# Fitting a helical minibinder to a uracil-DNA glycosylase-like protein

This site posed the problem of gripping a surface built mostly of loops, where arginines and lysines lay among acidic groups, exposed backbone and a few hydrophobic side chains. The target was a uracil-DNA glycosylase-like domain-containing protein from Sphingomonadaceae, and the binder had 92 residues. All structures and outcomes here were computed, not measured.

Target sequence: MKRLNIAHSEWPEQQGGLMICGYEWGGDGAANAGSSVNDTISCTFVNKELRYGPEALDWPYDKRIRKWFRLWGWPLDHENPGPFERSIIQTNWCDTQNPRMNGDYTLLWQPEQAANFMGHVTHFRPRMILFMGSKLIDALQAPETLEKFEGIVGKCVSPLRTVQRPFDGIRFKVGYQSFERCEVACFPHPSASRGLSDSYIDLFSTEIRSRLNSYAARFSAPLSAGT

Starting binder: MIEELQNEYDDLLQDIAEYLYFNPGPSPAAVELFDKAMAAARTLSDRYPGRFEFSEVEADVLLEFAKLLGPEAYQRALELKAKAKAEKAAHQ

Backbone model:
């Protein structure tokens, strides 16, 4: 039976964690978790070089996500990963691996691939999901898929809202959707979106920072006197 | 409304931007996406000649995609870019 389809070790903080979910495993710098992973070497999302070697530090997908978290006011600590960093779950919607998806996103709507995503949602019960690829939030809207997702994280309380900002360049769309127990945001794919500027992504910092602050409150929960 | 047509064009251009990384070869899907984007951009240019022009990044991405499809597609994209620029300048 295949193990969890994740790019790092499993940590207790990932229960109710922050899921980063792309399309499929491929040549964009994402690790091939199924074939060359040494499961006996513990790592988090931010220090995958401990398991995969030093080239993992330069994987474009990972580097850009770390840069975006810095822009959003939540720099990830590579040297001393704490509970926030350990709570990050990196997976993909699909369990497939290709250098490229060949431009055919119908794979996202295949029942077995939607079930792969839903299996991770069931296991981790994430309180926040960052989709890394514009088609992923569209795939979530499929009626059967959305119904299953709501069965796990609660009913949708704020419907999908698609936002773009004025910019001298491609005005990529960012999606937001809220469920009773999960906040969802959808960004363009970090390494596969030709023409995507970090200056453009920074235009969304206020909204994303607010959501990350709310998510991270679980790690900063006030200690009442004597708790 | 220009906002609705602009929105449609932005969707198509975003799809092109993501396609360039994942599928470098020509295919029926790539041709269809390109044709739709070109038609949307042409409609914007024709209906709103004083307001529509490609940004440098949009043009670069569209031209890179057109190269994937072949020299005829590339020439079509160059001609549309030049047309949109000239139409905007004539209305300024």
């Amino acid at each position: 039976m295949k193990r969890l389809n994740i790019a790092h070790s499993e940590w207790p903080e990932q229960q109710g964690g922050l899921m980063i979910c792309g399309y499929e495993w491929g040549g964009d710098g994402a690790a091939n978790a199924g074939s060359s992973v040494n499961d006996t070497i513990s790592c988090t999302f931010v220090n995958k070089e401990l398991r995969y070697g030093p080239e993992a530090l330069d994987w474009p997908y990972d580097k850009r996500i770390r840069k975006w978290f810095r822009l959003w006011g939540w720099p990830l600590d590579h040297e001393n990963p704490g509970p926030f960093e350990r709570s990050i779950i990196q997976t993909n919607w699909c369990d497939t691996q290709n250098p490229r998806m060949n431009g055919d996103y119908t794979l996202l709507w295949q029942p077995e691939q939607a079930a792969n995503f839903m299996g991770h949602v069931t296991h981790f019960r994430p309180r926040m999901i960052l989709f890394m690829g514009s088609k992923l939030i569209d795939a979530l809207q499929a009626p059967e898929t959305l119904e299953k997702f709501e069965g796990i994280v609660g009913k949708c309380v704020s419907p999908l809202r698609t936002v773009q900002r004025p910019f001298d360049g491609i005005r990529f769309k960012v999606g937001y959707q809220s469920f009773e127990r999960c906040e969802v945001a959808c960004f363009p794919h970090p390494s596969a979106s030709r023409g995507l500027s970090d200056s453009y992504i920074d235009l969304f910092s206020t909204e994303i920072r607010s959501r990350l602050n709310s998510y991270a409150a679980r790690f900063s929960a006030p200690l009442s006197a004597g708790t | 409304m220009i906002e609705e047509l602009q929105n449609e064009y932005d969707d198509l251009l975003q799809d092109i931007a993501e396609y360039l990384y994942f599928n470098p070869g020509p295919s029926p899907a790539a041709v269809e996406l390109f044709d739709k984007a070109m038609a949307a951009a042409r409609t914007l240019s024709d209906r709103y000649p004083g307001r529509f022009e490609f940004s440098e990044v949009e043009a670069d991405v569209l031209l890179e995609f057109a190269k994937l499809l072949g020299p005829e597609a590339y020439q079509r994209a160059l001609e549309l870019k030049a047309k949109a620029k000239a139409e905007k300048a004539a209305h300024q």

The binder's first helix ran along target residues Ile170 to Lys173 toward Ala192 and Arg100, while its third helix met Ile170 and Arg194. Each variant was made from the best design so far and compared with it, and only advantageous edits were carried forward.

## 1. D10S

Binder Asp10, in the first helix, lay against target Arg171 and formed a salt bridge with it. Serine was predicted to be advantageous and was kept. Ser10 hydrogen-bonded to that arginine's backbone, and binder Gln6 and Asn7 joined the interface, although binder Ala17 lost its backbone bond to target Arg194. A small hydroxyl side chain probably suited the close approach to the loop.

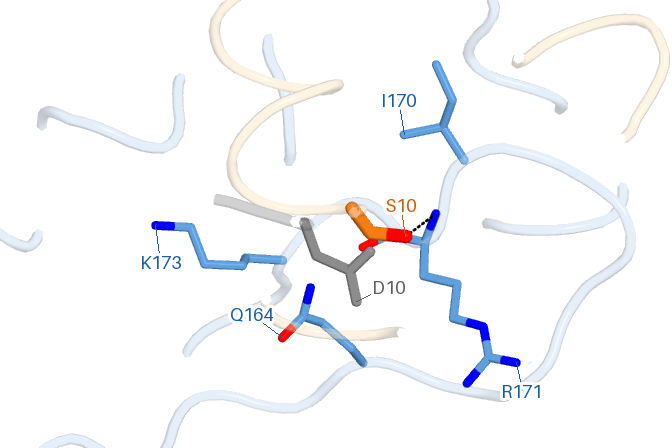
D10S near target Gln164, Ile170, Arg171 and Lys173, with the old side chain gray, the new one orange and target residues blue. Each close-up shows one of several predicted models, with close polar atoms joined by dashes; a bond that most other predictions lack is treated as absent in the text.

## 2. E18N and Y21L

Further along that helix, binder Glu18 hydrogen-bonded to target Tyr105, and binder Tyr21 rested on target Ser191 and Ala192. The pair of edits was predicted to be severely damaging. No reliable binding arrangement emerged, and the loss of a charge could not be separated from the loss of a ring.

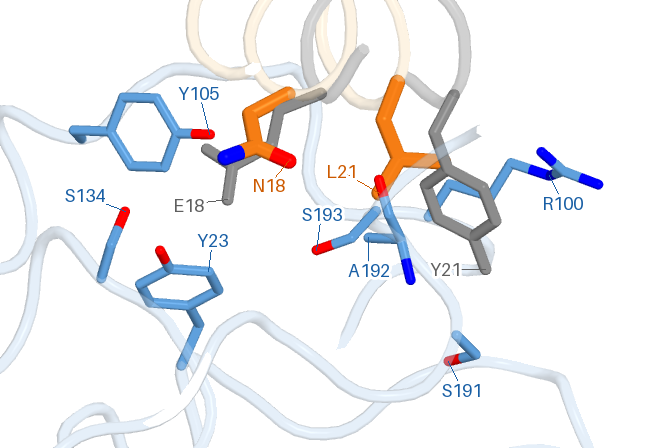
E18N and Y21L, overlaid on the earlier pose, near target Tyr105, Ser191 and Ala192.

## 3. E3A and E64R

Binder Glu3, in the first helix, and Glu64, in the third, formed salt bridges with target Arg171 and Arg194, respectively. Replacing both was predicted to be very damaging, and the binder could not be placed with confidence. Removing these acids while facing one arginine with another plausibly spoiled the charge match.

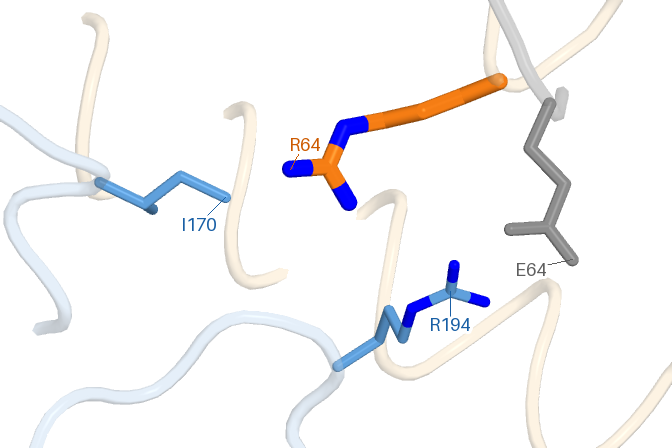
E64R, overlaid on the earlier pose, beside target Ile170 and Arg194.

## 4. A17F

The methyl group of binder Ala17 sat against target Phe172 and Arg194. Phenylalanine was predicted to do heavy damage. The ring also reached target Ile170 and Ser193, but binder Gln14 lost its bond to target Ser134, and binder Val57 left Ile170. The added bulk probably wedged neighboring contacts apart.

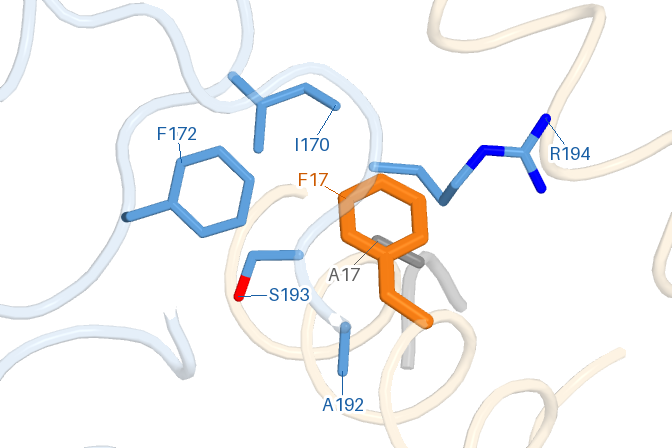
A17F among target Ile170, Phe172, Ser193 and Arg194.

## 5. Q14Y and E64R

Binder Gln14 lay on target Phe172 and hydrogen-bonded to Ser134 and the Lys173 backbone, while binder Glu64 paired with target Arg194. This variant was predicted to be severely damaging and gave no trustworthy pose. Either losing the amide or reversing the charge could have been responsible.

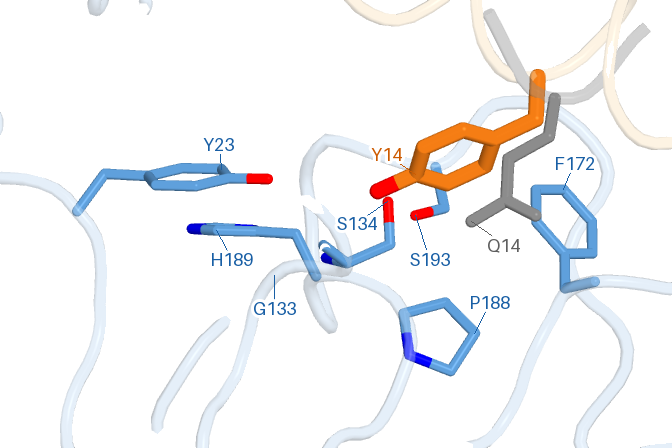
Q14Y, overlaid on the earlier pose, near target Ser134 and Phe172.

## 6. V61K

In the third helix, binder Val61 touched target Ile170 and Arg194. Lysine was predicted to be damaging. It retained those neighbors but brought a positive charge close to the arginine, likely a poor exchange for compact hydrophobic packing.

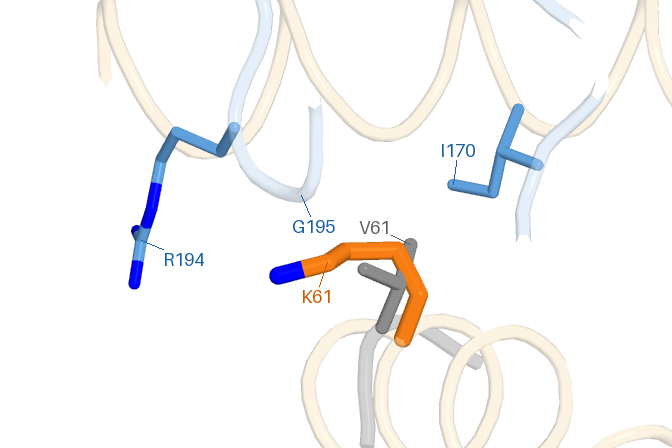
V61K beside target Ile170, Arg194 and Gly195.

## 7. E3K and E18G

Binder Glu3 paired with target Arg171, and binder Glu18 bonded to target Tyr105. Together the edits were predicted to be highly damaging. Lys3 found no stable partner, Gly18 only grazed the target, and binder Ser10 lost its bond to the Arg171 backbone. Charge reversal and glycine's tendency to weaken helices may both have contributed.

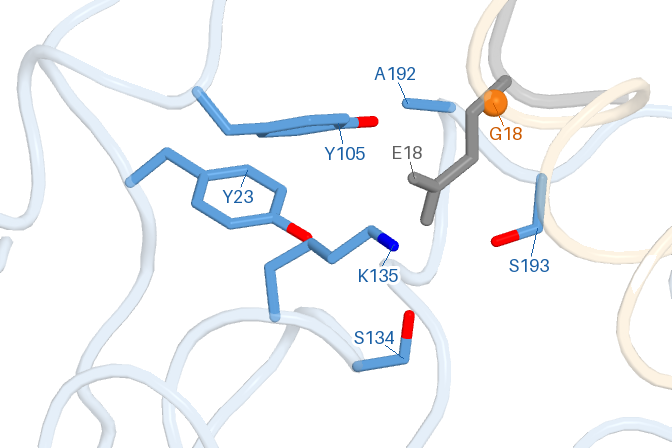
E18G near target Tyr105, Lys135 and Ala192.

## 8. Y21F

Binder Tyr21 rested on target Ser191 and Ala192, and this edit removed only its hydroxyl. The predicted effect was severely damaging. Phe21 kept the same neighbors, but binder Gln14 and Glu18 lost their bonds to target Ser134 and Tyr105. The hydroxyl may have helped seat the helix, though the ring's own contacts did not explain the loss.

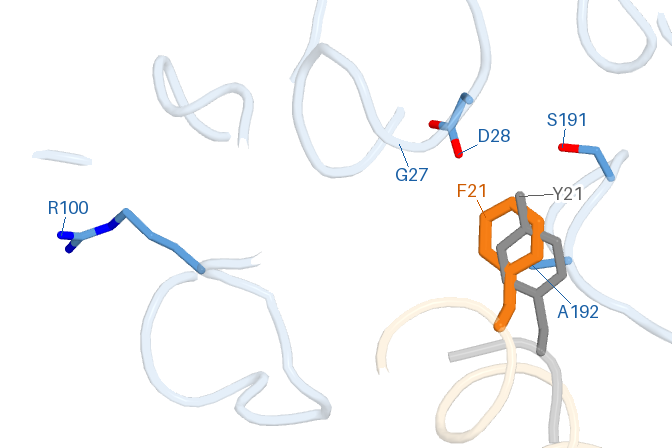
Y21F near target Arg100, Ser191 and Ala192.

## 9. E58R and V61S

Binder Glu58 lay against target Gly169 and Ile170, and binder Val61 against Ile170 and Arg194. The combination was predicted to be damaging. Arg58 made no lasting contact and Ser61 merely brushed Ile170, suggesting that the third helix had lost hydrophobic cover over this residue.

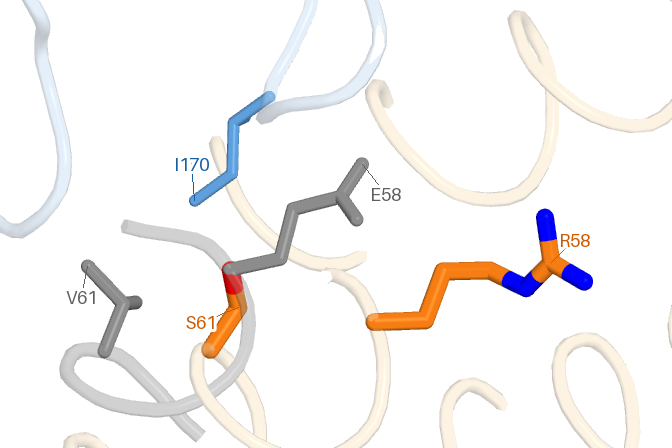
E58R and V61S near target Ile170, with the old binder overlaid on the new pose.

## 10. Q14M and F22I

Binder Gln14 bonded to target Ser134 and the Lys173 backbone, while binder Phe22, ending the first helix, contacted target Arg100, Met101, Tyr105 and Ala192. The prediction was for severe damage. The binder adopted a different pose, with Met14 against target Val163, Arg165, Leu203 and Phe204 and Ile22 disengaged. Methionine could not reproduce the amide's hydrogen bonds, which may have helped fix the original position.

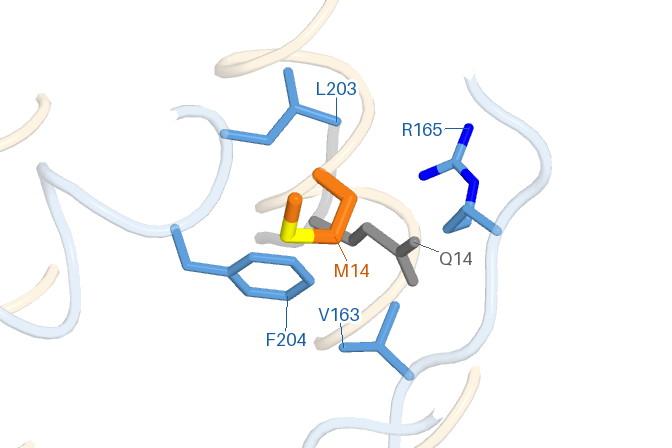
Q14M near target Val163, Arg165, Leu203 and Phe204, with the old binder overlaid on the new pose.

## 11. E18T

Here binder Glu18, the hydrogen-bond partner of target Tyr105, was changed alone. Threonine was predicted to be strongly damaging. It touched target Met101 and bonded to the Ala192 backbone, but the binder shifted and its Glu3 lost the salt bridge to target Arg171. A shorter side chain apparently could not replace glutamate's reach.

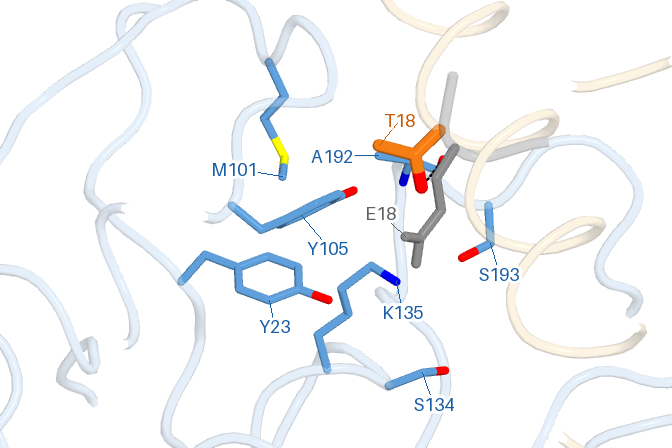
E18T among target Met101, Tyr105 and Ala192.

## 12. S10L and Y21M

Binder Ser10 bonded to the backbone of target Arg171, and binder Tyr21 lay on target Ser191 and Ala192. These edits were predicted to be very damaging. Leu10 contacted target Gln164 and Arg171 without that bond, and Met21 lay on Ala192 and Arg194. New salt bridges elsewhere did not compensate, perhaps because both edits removed a useful hydroxyl.

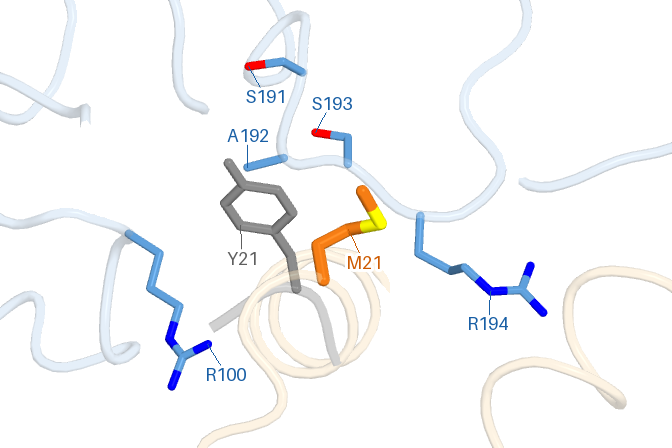
Y21M near target Ser191, Ala192 and Arg194.

## 13. V57E

Binder Val57, in the third helix, sat against target Ile170 and Gly195. Glutamate was predicted to be advantageous, and this became the best design so far. Its contacts were unchanged and did not explain the gain, although extra negative charge may have suited the basic surroundings.

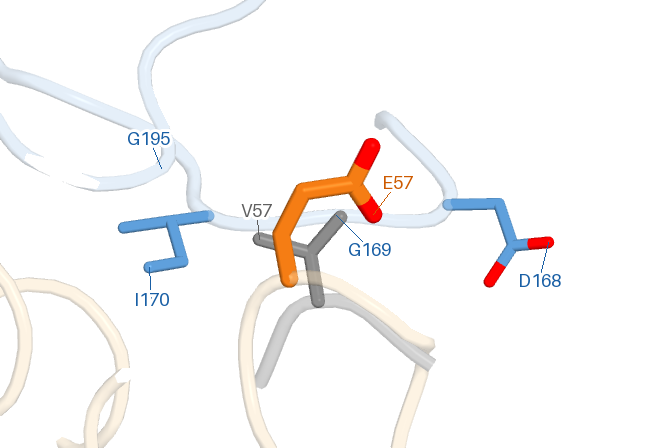
V57E near target Asp168, Ile170 and Gly195.

## 14. L13K and E18D

Binder Leu13 packed against target Ile170, while binder Glu18 now only skimmed target Ser134, Lys135 and their neighbors. Severe damage was predicted, and no dependable pose remained. Putting a charge against isoleucine and shortening the acid were both plausible causes.

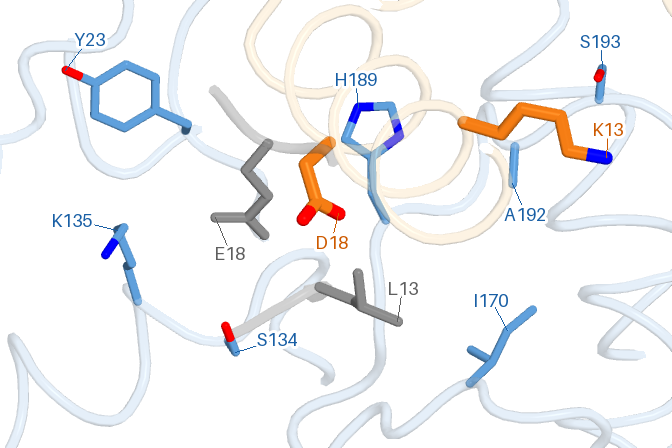
L13K and E18D near target Ser134, Lys135 and Ile170.

## 15. E58N

Binder Glu58 now rested on target Gly169. Asparagine was predicted to be damaging. It scarcely reached Gly169 or Ile170, and binder Gln14 exchanged its usual hydrogen bonds for one to target Ser193. Glutamate's length or charge may have helped position the third helix.

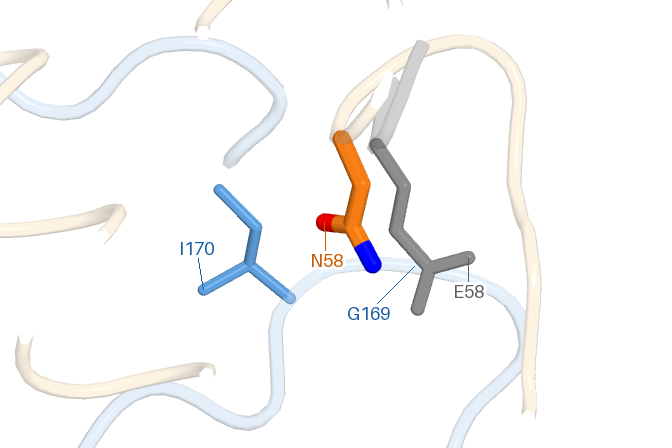
E58N beside target Gly169 and Ile170.

## 16. A17S and F22L

Binder Ala17 touched target Phe172, Ser193 and Arg194. Binder Phe22 contacted target Tyr23, Arg100, Met101 and Gly103, with a backbone bond to the last. The pair was predicted to be advantageous and was carried forward.

Ser17 stayed on Phe172 and hydrogen-bonded to the Arg194 backbone, while Leu22 settled on target Gly103, Asp104 and Tyr105. Binder Glu18 engaged Tyr105 and replaced binder Asp15 as the salt-bridge partner of target Lys135. The helix end may have seated better, but neither edit could be credited alone.

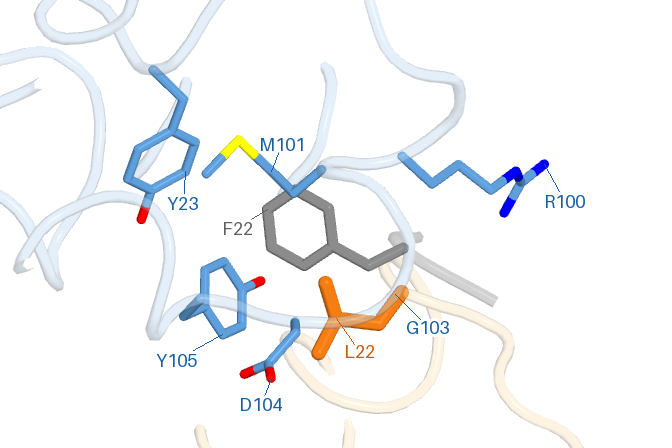
F22L near target Gly103, Asp104 and Tyr105.

## 17. S17W

Binder Ser17 lay on target Phe172 and bonded to the Arg194 backbone. Tryptophan was predicted to be severely damaging, leaving no credible pose. As with phenylalanine, the ring was probably too large for this space.

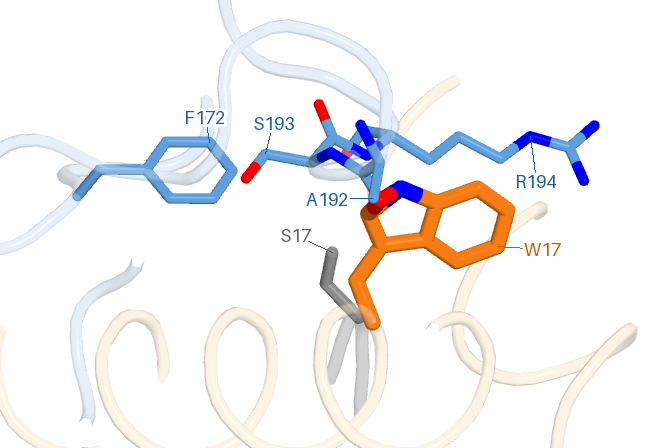
S17W near target Phe172, Ser193 and Arg194.

## What this target wants

The best design overall was variant 16, carrying D10S, A17S, F22L and V57E. It was predicted to be a large improvement on the start, with a confidently modelled interface.

Final binder: MIEELQNEYSDLLQDISEYLYLNPGPSPAAVELFDKAMAAARTLSDRYPGRFEFSEEEADVLLEFAKLLGPEAYQRALELKAKAKAEKAAHQ

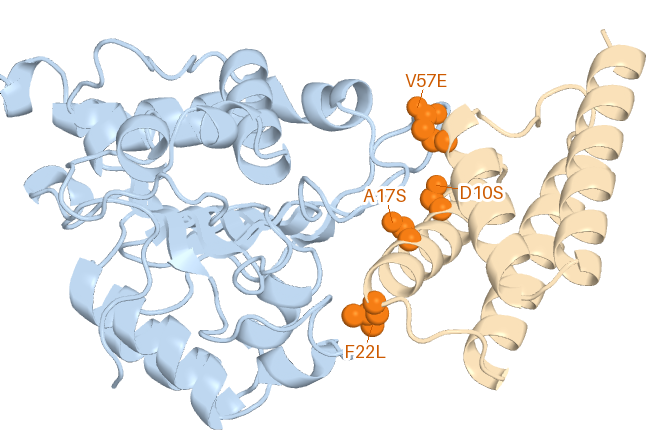
The final complex, with the target pale blue, the binder pale orange and side chains that differ from the start as orange spheres.

On the binder's first helix, the predictions favored small side chains at positions 10 and 17, where serines bonded to the backbone of target Arg171 and Arg194. They also favored retaining binder Glu18 and Tyr21, near target Tyr105 and Ala192. Binder Gln14 linked target Ser134 to the Lys173 backbone, and Leu22 covered the surface around Tyr105, though neither position was tested alone.

Around target Ile170, the preferred binder offered hydrophobic Leu13 and Val61 with glutamates at 57 and 58. Its Glu3 paired with target Arg171, and its Asp60 and Glu64 with Arg194. The predictions argued against large rings at binder position 17, shorter side chains at 18, losing the tyrosine hydroxyl at 21, and placing positive charge near the target's arginines.